User: The target is a DUF1569 domain-containing protein from Terriglobus, and the starting design is a 68-residue minibinder.

Target: MTAAQAVCHMTDSLLYGLNRRTIHTRIKPPLPVGVYKWLALNFPTKWPKGVPTTPEMKQGVGGTPPAEFQCDREALLQALDAFAANREDWPPHPIFAGMTTGEWHRWAWLHTDHHLRQFGR

Starting design: MTREELKRRVAEARARYEAEVAALRRELAAATSDEERERLRKEITYRYYKNRFARTRGELEFYLRQLQ

Predicted starting complex, target first:
């Protein structure tokens, strides 16, 4: 995934959490969902490569394709700010199902950090 | 944005976070009901993740503006 694609992917994911994007697909985890969620959010400090995503958010499939990079960057930064301020009305996560505000914010931090590492950080 | 500007923004955000949490911890220590204690713990948790999120957002912005 290119840097431009990663920007769009992160924005799609944040907009879903803000109820500004629709996702119908669920991903069945290899463990009971509560156990899988706890491990993903609490145990590793860094997520492994190859974490699954839904077709609706996958670049080259249903994910929003890159456009002008400067515009895509600003959209991401705005989505991050809106996400950080949001405290209620969360949708179910496509993998983890129901999550609290604290869990969503921790997810957003881990998800963003994961993609930052893919930029060579 | 420069690396120095990023460091300043992060330090300012951390200072605000530390001050807010210190005030909330004082309120928590003085709380007399389980409902108020639960509310204050949730507020402290929110501040914790907001602070971590602000740091990651700053690093992300710094990196993306260099790619142009």
């Amino acid at each position: 995934m290119t840097a431009a694609q990663a920007v769009c992917h992160m924005t799609d994911s944040l907009l879903y959490g803000l109820n500004r994007r629709t996702i119908h697909t669920r991903i069945k985890p290899p463990l009971p969902v509560g156990v899988y969620k706890w491990l993903a959010l609490n145990f590793p400090t860094k997520w492994p490569k190859g974490v699954p995503t839904t077709p609706e958010m996958k670049q080259g499939v249903g994910g929003t394709p890159p456009a002008e990079f400067q515009c895509d960057r600003e959209a991401l930064l705005q989505a991050l700010d809106a996400f950080a301020a949001n405290r209620e009305d969360w949708p179910p996560h496509p993998i983890f199902a129901g999550m609290t505000t604290g869990e969503w914010h921790r997810w957003a931090w881990l998800h963003t950090d994961h993609h930052l590492r893919q930029f060579g950080r | 944005m420069t690396r120095e500007e990023l460091k300043r923004r992060v330090a300012e955000a951390r200072a605000r976070y530390e001050a807010e949490v210190a005030a909330l911890r004082r309120e928590l220590a003085a709380a007399t009901s389980d409902e108020e204690r639960e509310r204050l713990r949730k507020e402290i948790t929110y501040r914790y993740y907001k602070n971590r999120f602000a740091r990651t957002r700053g690093e992300l912005e710094f990196y993306l503006r260099q790619l142009q």

How does the binder sit?

Reply: Its second helix lies across a mostly helical surface, running from target R87, past W109 and L80, to F69 and F119. Binder F53, L60 and L64 meet largely hydrophobic patches, with salt bridges alongside. All structures and outcomes here are computed, not measured in experiments.

User: What happens with R to W at position 57 and L to V at position 60?

Reply: Binder R57 touches target L77 and L80 and pairs with D81, while binder L60 meets target L76, L116 and F119. This candidate ranks far worse than the start and has no reliable placement. Losing the salt bridge or shortening the leucine could each be responsible.

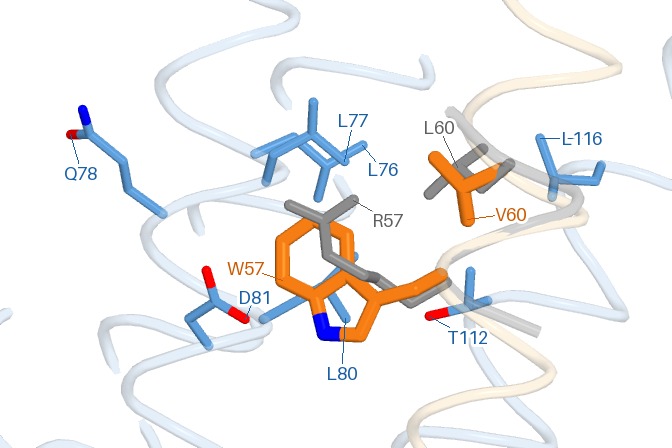
R to W at position 57 and L to V at position 60 near target L76, L80 and D81, with old side chains gray, new ones orange and target residues blue. Here and below, any dashes link polar atoms that lie close in one sampled model; a bond that most other predictions lack is treated as absent in the text.

User: And R to N at position 57, with L to M at position 64?

Reply: Binder R57 pairs with target D81, and binder L64 nestles among target V7, F69, R73 and F119. The pair is expected to hurt greatly, and the binding geometry becomes uncertain. Asparagine, like tryptophan, cannot keep the salt bridge, though methionine may also contribute.

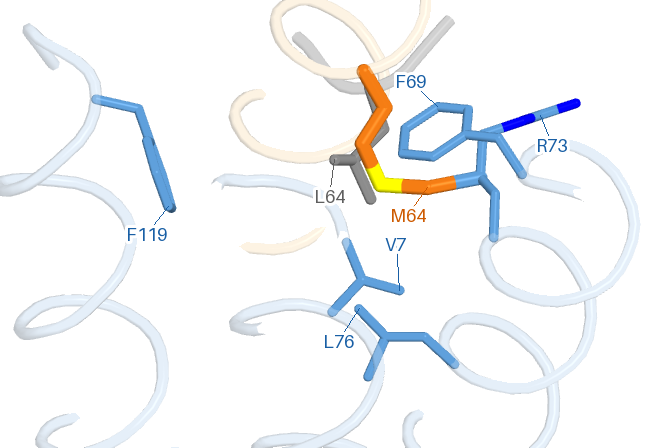
L to M at position 64, among target V7, F69, R73 and F119.

User: What about E to M at position 61 and Y to Q at position 63?

Reply: Binder E61 rests against target L77. Binder Y63 touches target F119 and R121 and hydrogen-bonds to the F119 backbone. The candidate is predicted to bind far worse. Its contacts cannot be trusted, but glutamine plausibly lacks the ring's reach and surface.

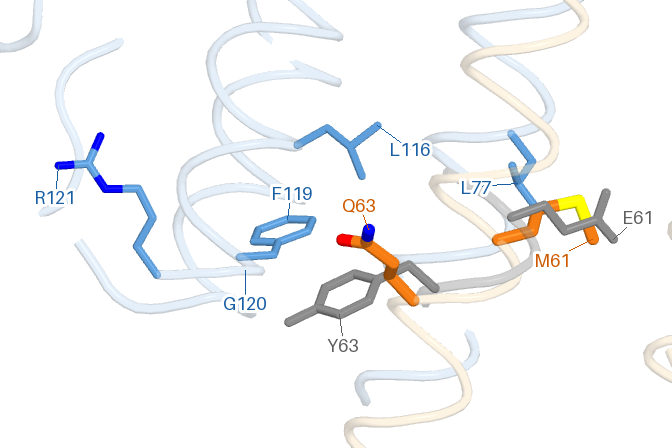
Y to Q at position 63 and E to M at position 61, near target L77, F119 and R121.

User: How do F to L at position 53 and L to Q at position 67 fare?

Reply: Binder F53 sits among target L80, A84, A108 and W109, and binder L67 touches target F69. The ranking is about the same, so the start remains the best design so far. Leucine loses target L80 but keeps the rest, and glutamine still reaches target F69, which may be enough.

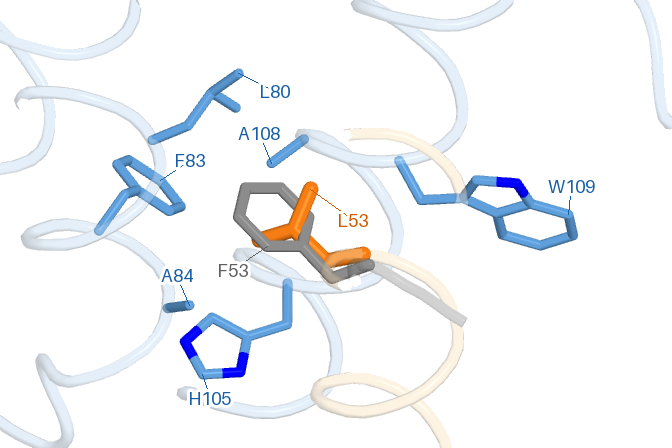
F to L at position 53, among target L80, A84, A108 and W109.

User: What of Y to M at position 49 with L to E at position 60?

Reply: Binder Y49 lies against target H105 and R106, and binder L60 against target L76, L116 and F119. The modelled interface deteriorates sharply, leaving no dependable arrangement. A charge in that hydrophobic patch is a likely cause, though neither swap is isolated.

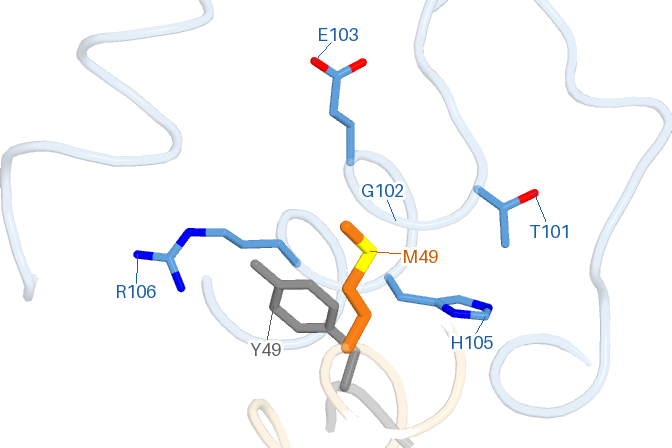
Y to M at position 49, overlaid on the earlier design's pose near target H105 and R106.

User: And E to W at position 61 plus R to F at position 65?

Reply: Binder E61 touches target L77, while binder R65 pairs with target E74 and lies against the similarly charged R73. This ranks far worse, with no convincing placement. Bulky aromatic rings may suit this charged edge poorly.

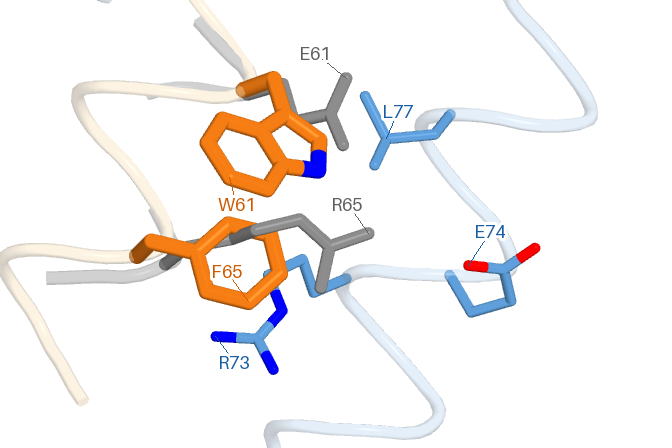
R to F at position 65 and E to W at position 61, beside target R73, E74 and L77.

User: What about Y to F at position 46 and T to I at position 56?

Reply: Binder Y46 touches target R87 and H105. Binder T56 hydrogen-bonds to target W109 and touches T112. The modelled interface improves greatly, making this the best design so far. Binder F46 keeps the old contacts and adds target A85, while binder I56 trades the hydrogen bond for contact with target W109, T112 and D113. A better nonpolar fit probably helps, but the credit cannot be divided.

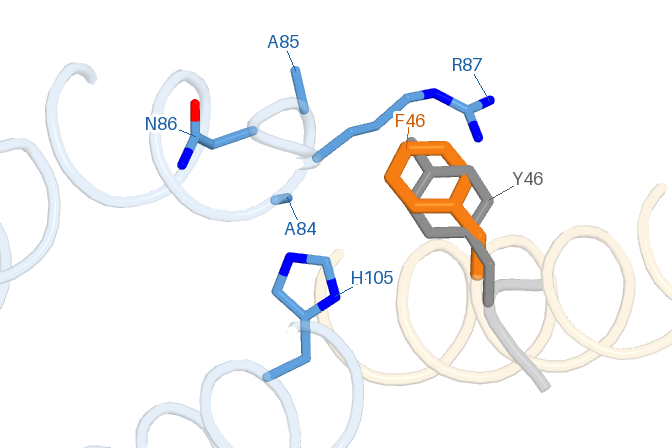
Y to F at position 46, near target A85, R87 and H105.

User: With those carried forward, what does K to E at position 7 do?

Reply: Binder K7, in the first helix, has no lasting contact with the target. The candidate ranks better and becomes the best design so far. The glutamate makes none either, and binder R57 fits less closely against target D81 while keeping the salt bridge. The contacts do not explain the gain.

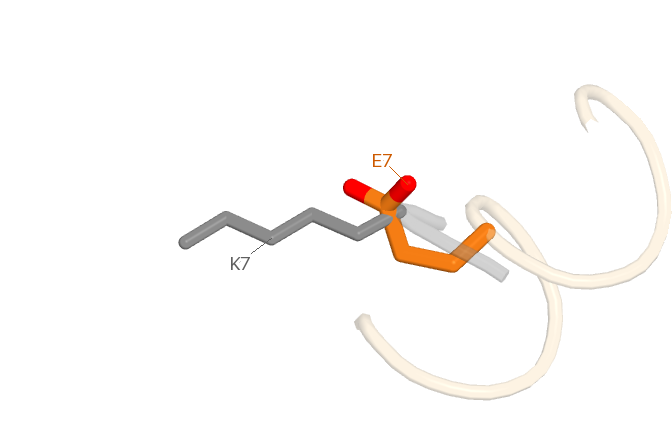
K to E at position 7, with no target residue close enough to show.

User: Building on that, how about V to F at position 10 and A to R at position 19?

Reply: Both sit in the first helix, off the interface. Predicted binding is about unchanged, so neither is kept. The new side chains also stay clear, which may explain it. Binder R57 regains its closer fit to target D81, while binder F53 loses target W109.

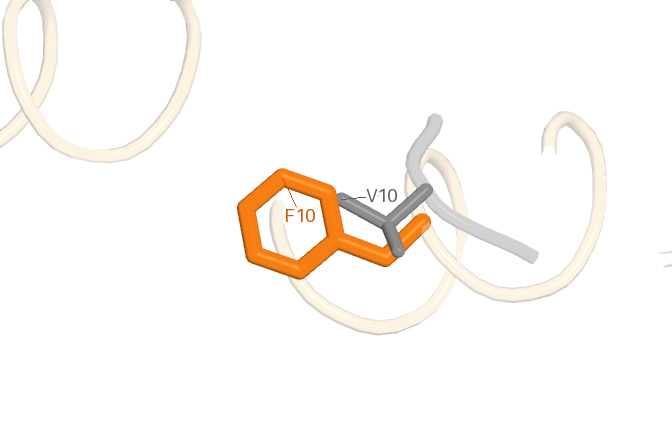
V to F at position 10, with no target residue nearby.

User: And K to A at position 50?

Reply: Binder K50 is on the binding helix but does not consistently touch the target. The swap is expected to make little difference and is left behind. Alanine also makes no stable contact, so the interface probably asks little here.

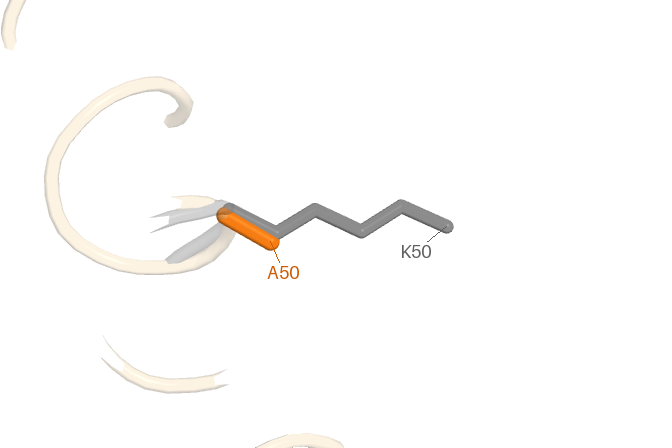
K to A at position 50, with no target residue in drawing range.

User: What does I to G at position 56 do?

Reply: Binder I56 lies against target W109, T112 and D113. This candidate is predicted to bind far worse than the best design so far. Glycine only grazes target T112, and among other shifts binder R52 loses target W109. Removing the side chain probably leaves a gap and may loosen the helix.

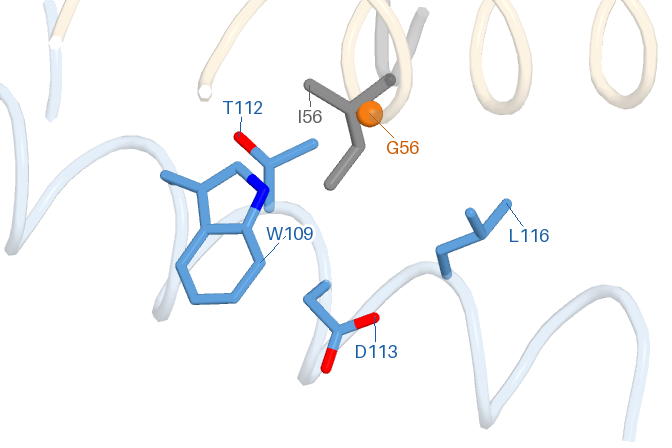
I to G at position 56, facing target W109, T112 and D113.

User: How about Y to D at position 49 with R to I at position 57?

Reply: Binder Y49 touches target H105 and R106, and binder R57 spans target L77, L80 and D81. Together the swaps are expected to hurt badly. Aspartate keeps target H105 and hydrogen-bonds to W109 but loses R106, while isoleucine retains only target L80. The new bond apparently cannot offset the lost surface and salt bridge.

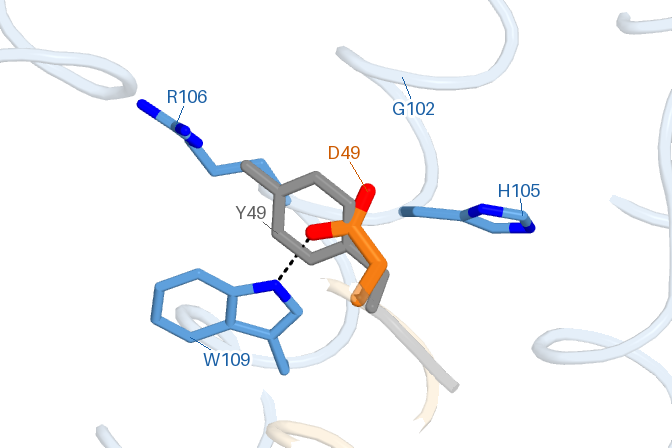
Y to D at position 49, near target H105, R106 and W109.

User: And I to E at position 56?

Reply: The isoleucine covers target W109, T112 and D113. With glutamate, the modelled interface deteriorates greatly. It reaches the same residues and even hydrogen-bonds to target W109, but brings negative charge beside D113. Repulsion and the cost of burying a charge probably outweigh that bond.

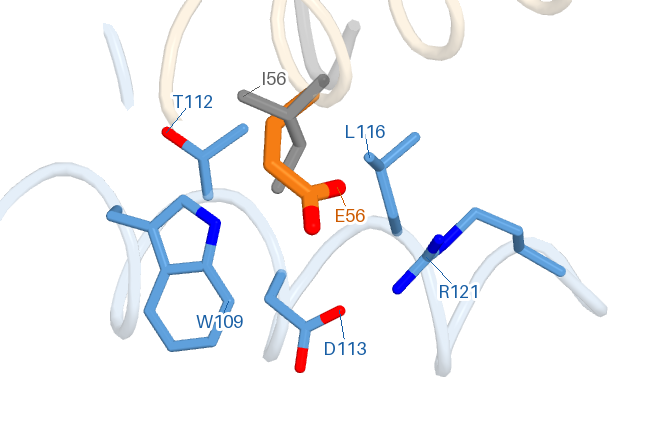
I to E at position 56, beside target W109, T112 and D113.

User: What comes of Y to I at position 49 and E to R at position 61?

Reply: Binder Y49 leans on target H105 and R106, and binder E61 on target L77. The candidate ranks far worse and cannot be placed with confidence. The missing ring or extra positive charge near target R73 might be the cause.

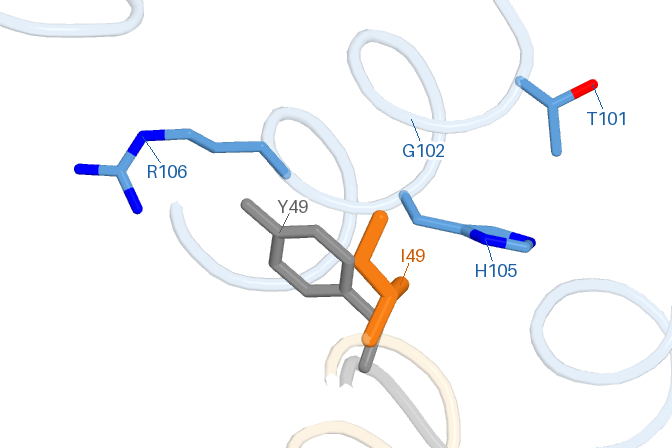
Y to I at position 49, overlaid on the earlier design's pose near target H105 and R106.

User: What about R to K at position 47?

Reply: Binder R47 sits near target R87, another positive charge. The ranking hardly moves, and the swap is not kept. Lysine no longer stays near the target, suggesting that the repulsion costs little.

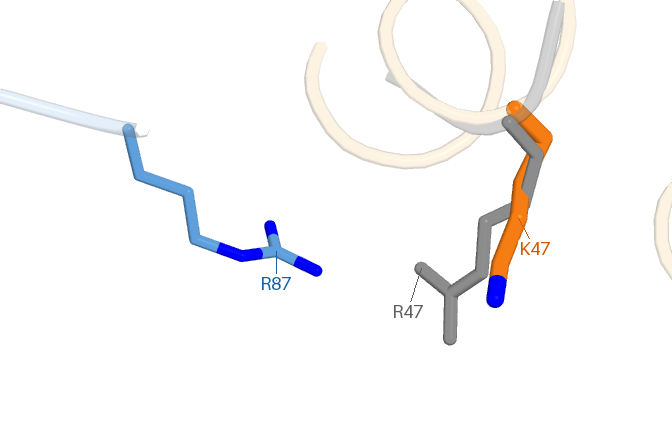
R to K at position 47, near target R87.

User: And E to T at position 43?

Reply: Binder E43 forms a salt bridge with target R87. The candidate is predicted to bind far worse. Threonine only brushes that arginine, and binder F53 loses target W109. Since this swap comes alone, it suggests that the charge pair anchors this end of the helix.

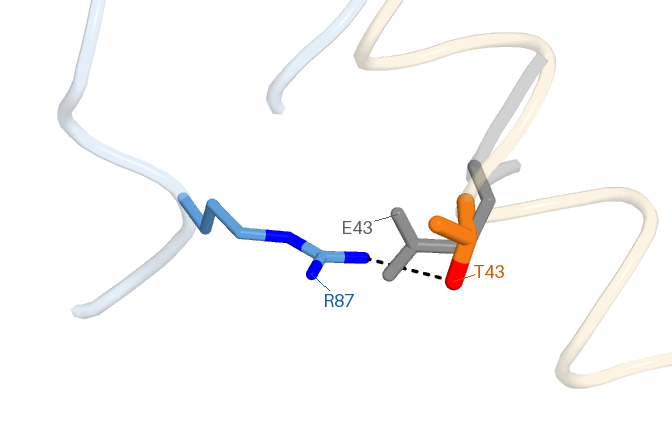
E to T at position 43, beside target R87.

User: How does R to L at position 65 fare?

Reply: Binder R65 pairs with target E74 while pressing against R73. The modelled interface holds about level, so the arginine stays. Leucine still touches target R73 but sheds both attraction and repulsion, which may cancel.

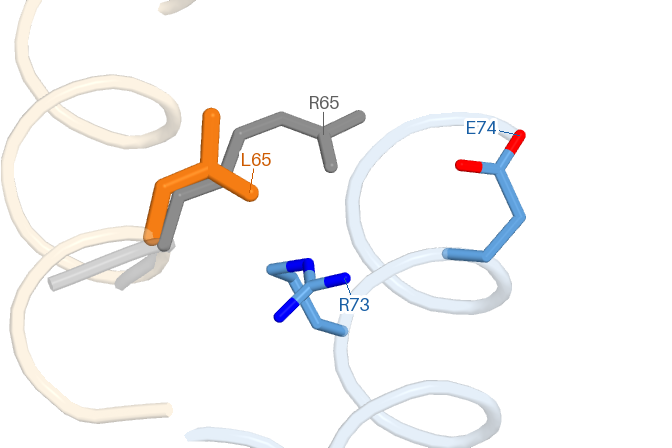
R to L at position 65, next to target R73 and E74.

User: What about I to K at position 56 with R to D at position 65?

Reply: Binder I56 meets target W109, T112 and D113, and binder R65 meets target R73 and E74. This ranks far worse. Lysine forms a salt bridge with target D113 and aspartate with target R73, but the pairing with target E74 disappears, as do the contacts of binder F53 with target W109 and binder L60 with target F119. Position 56 probably prefers a nonpolar side chain, although the aspartate may share the blame.

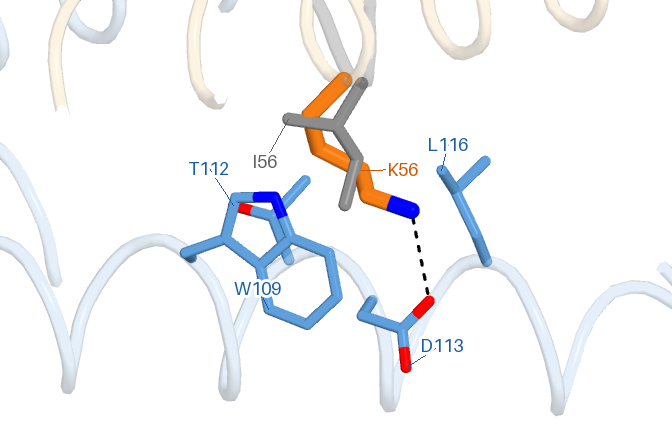
I to K at position 56, among target W109, T112, D113 and L116.

User: Which design is best overall, and what does this target want?

Reply: The best carries K to E at position 7, Y to F at position 46 and T to I at position 56. It ranks far better than the start, and its predicted interface is confident.

Final design: MTREELERRVAEARARYEAEVAALRRELAAATSDEERERLRKEITFRYYKNRFARIRGELEFYLRQLQ

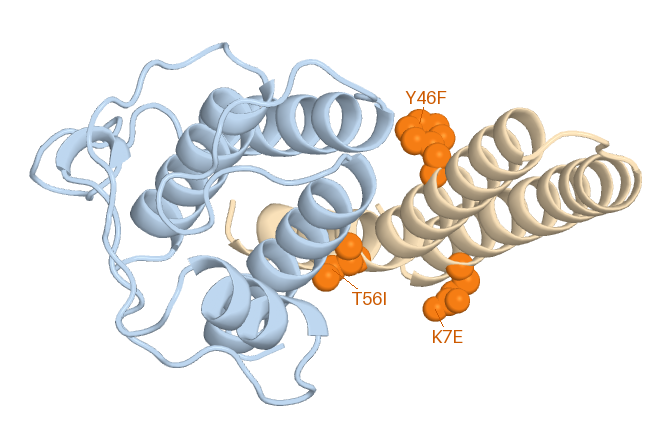
The whole final complex, with the target pale blue, the binder pale orange and side chains that differ from the start as orange spheres.

The predictions favor a helix with a nonpolar center and matched charges alongside. At binder position 56 they favor isoleucine against target W109 and T112, together with phenylalanine at position 46 against target A85, R87 and H105. They also favor glutamate at position 43 opposite target R87 and, for unclear reasons, at position 7.

Paired swaps give less direct support for keeping the binder's aromatic Y49 and Y63, its hydrophobic L60 and L64, its E61, and its R57 opposite target D81. Binder F53 is central but appears to tolerate leucine, and positions 47, 50, 65 and 67 each accept at least one alternative.

The predictions disfavor glycine or charge at position 56, even with a new polar bond, and the loss of the salt bridge to target R87. More tentatively, they disfavor charge at position 60 and aromatic rings together at positions 61 and 65.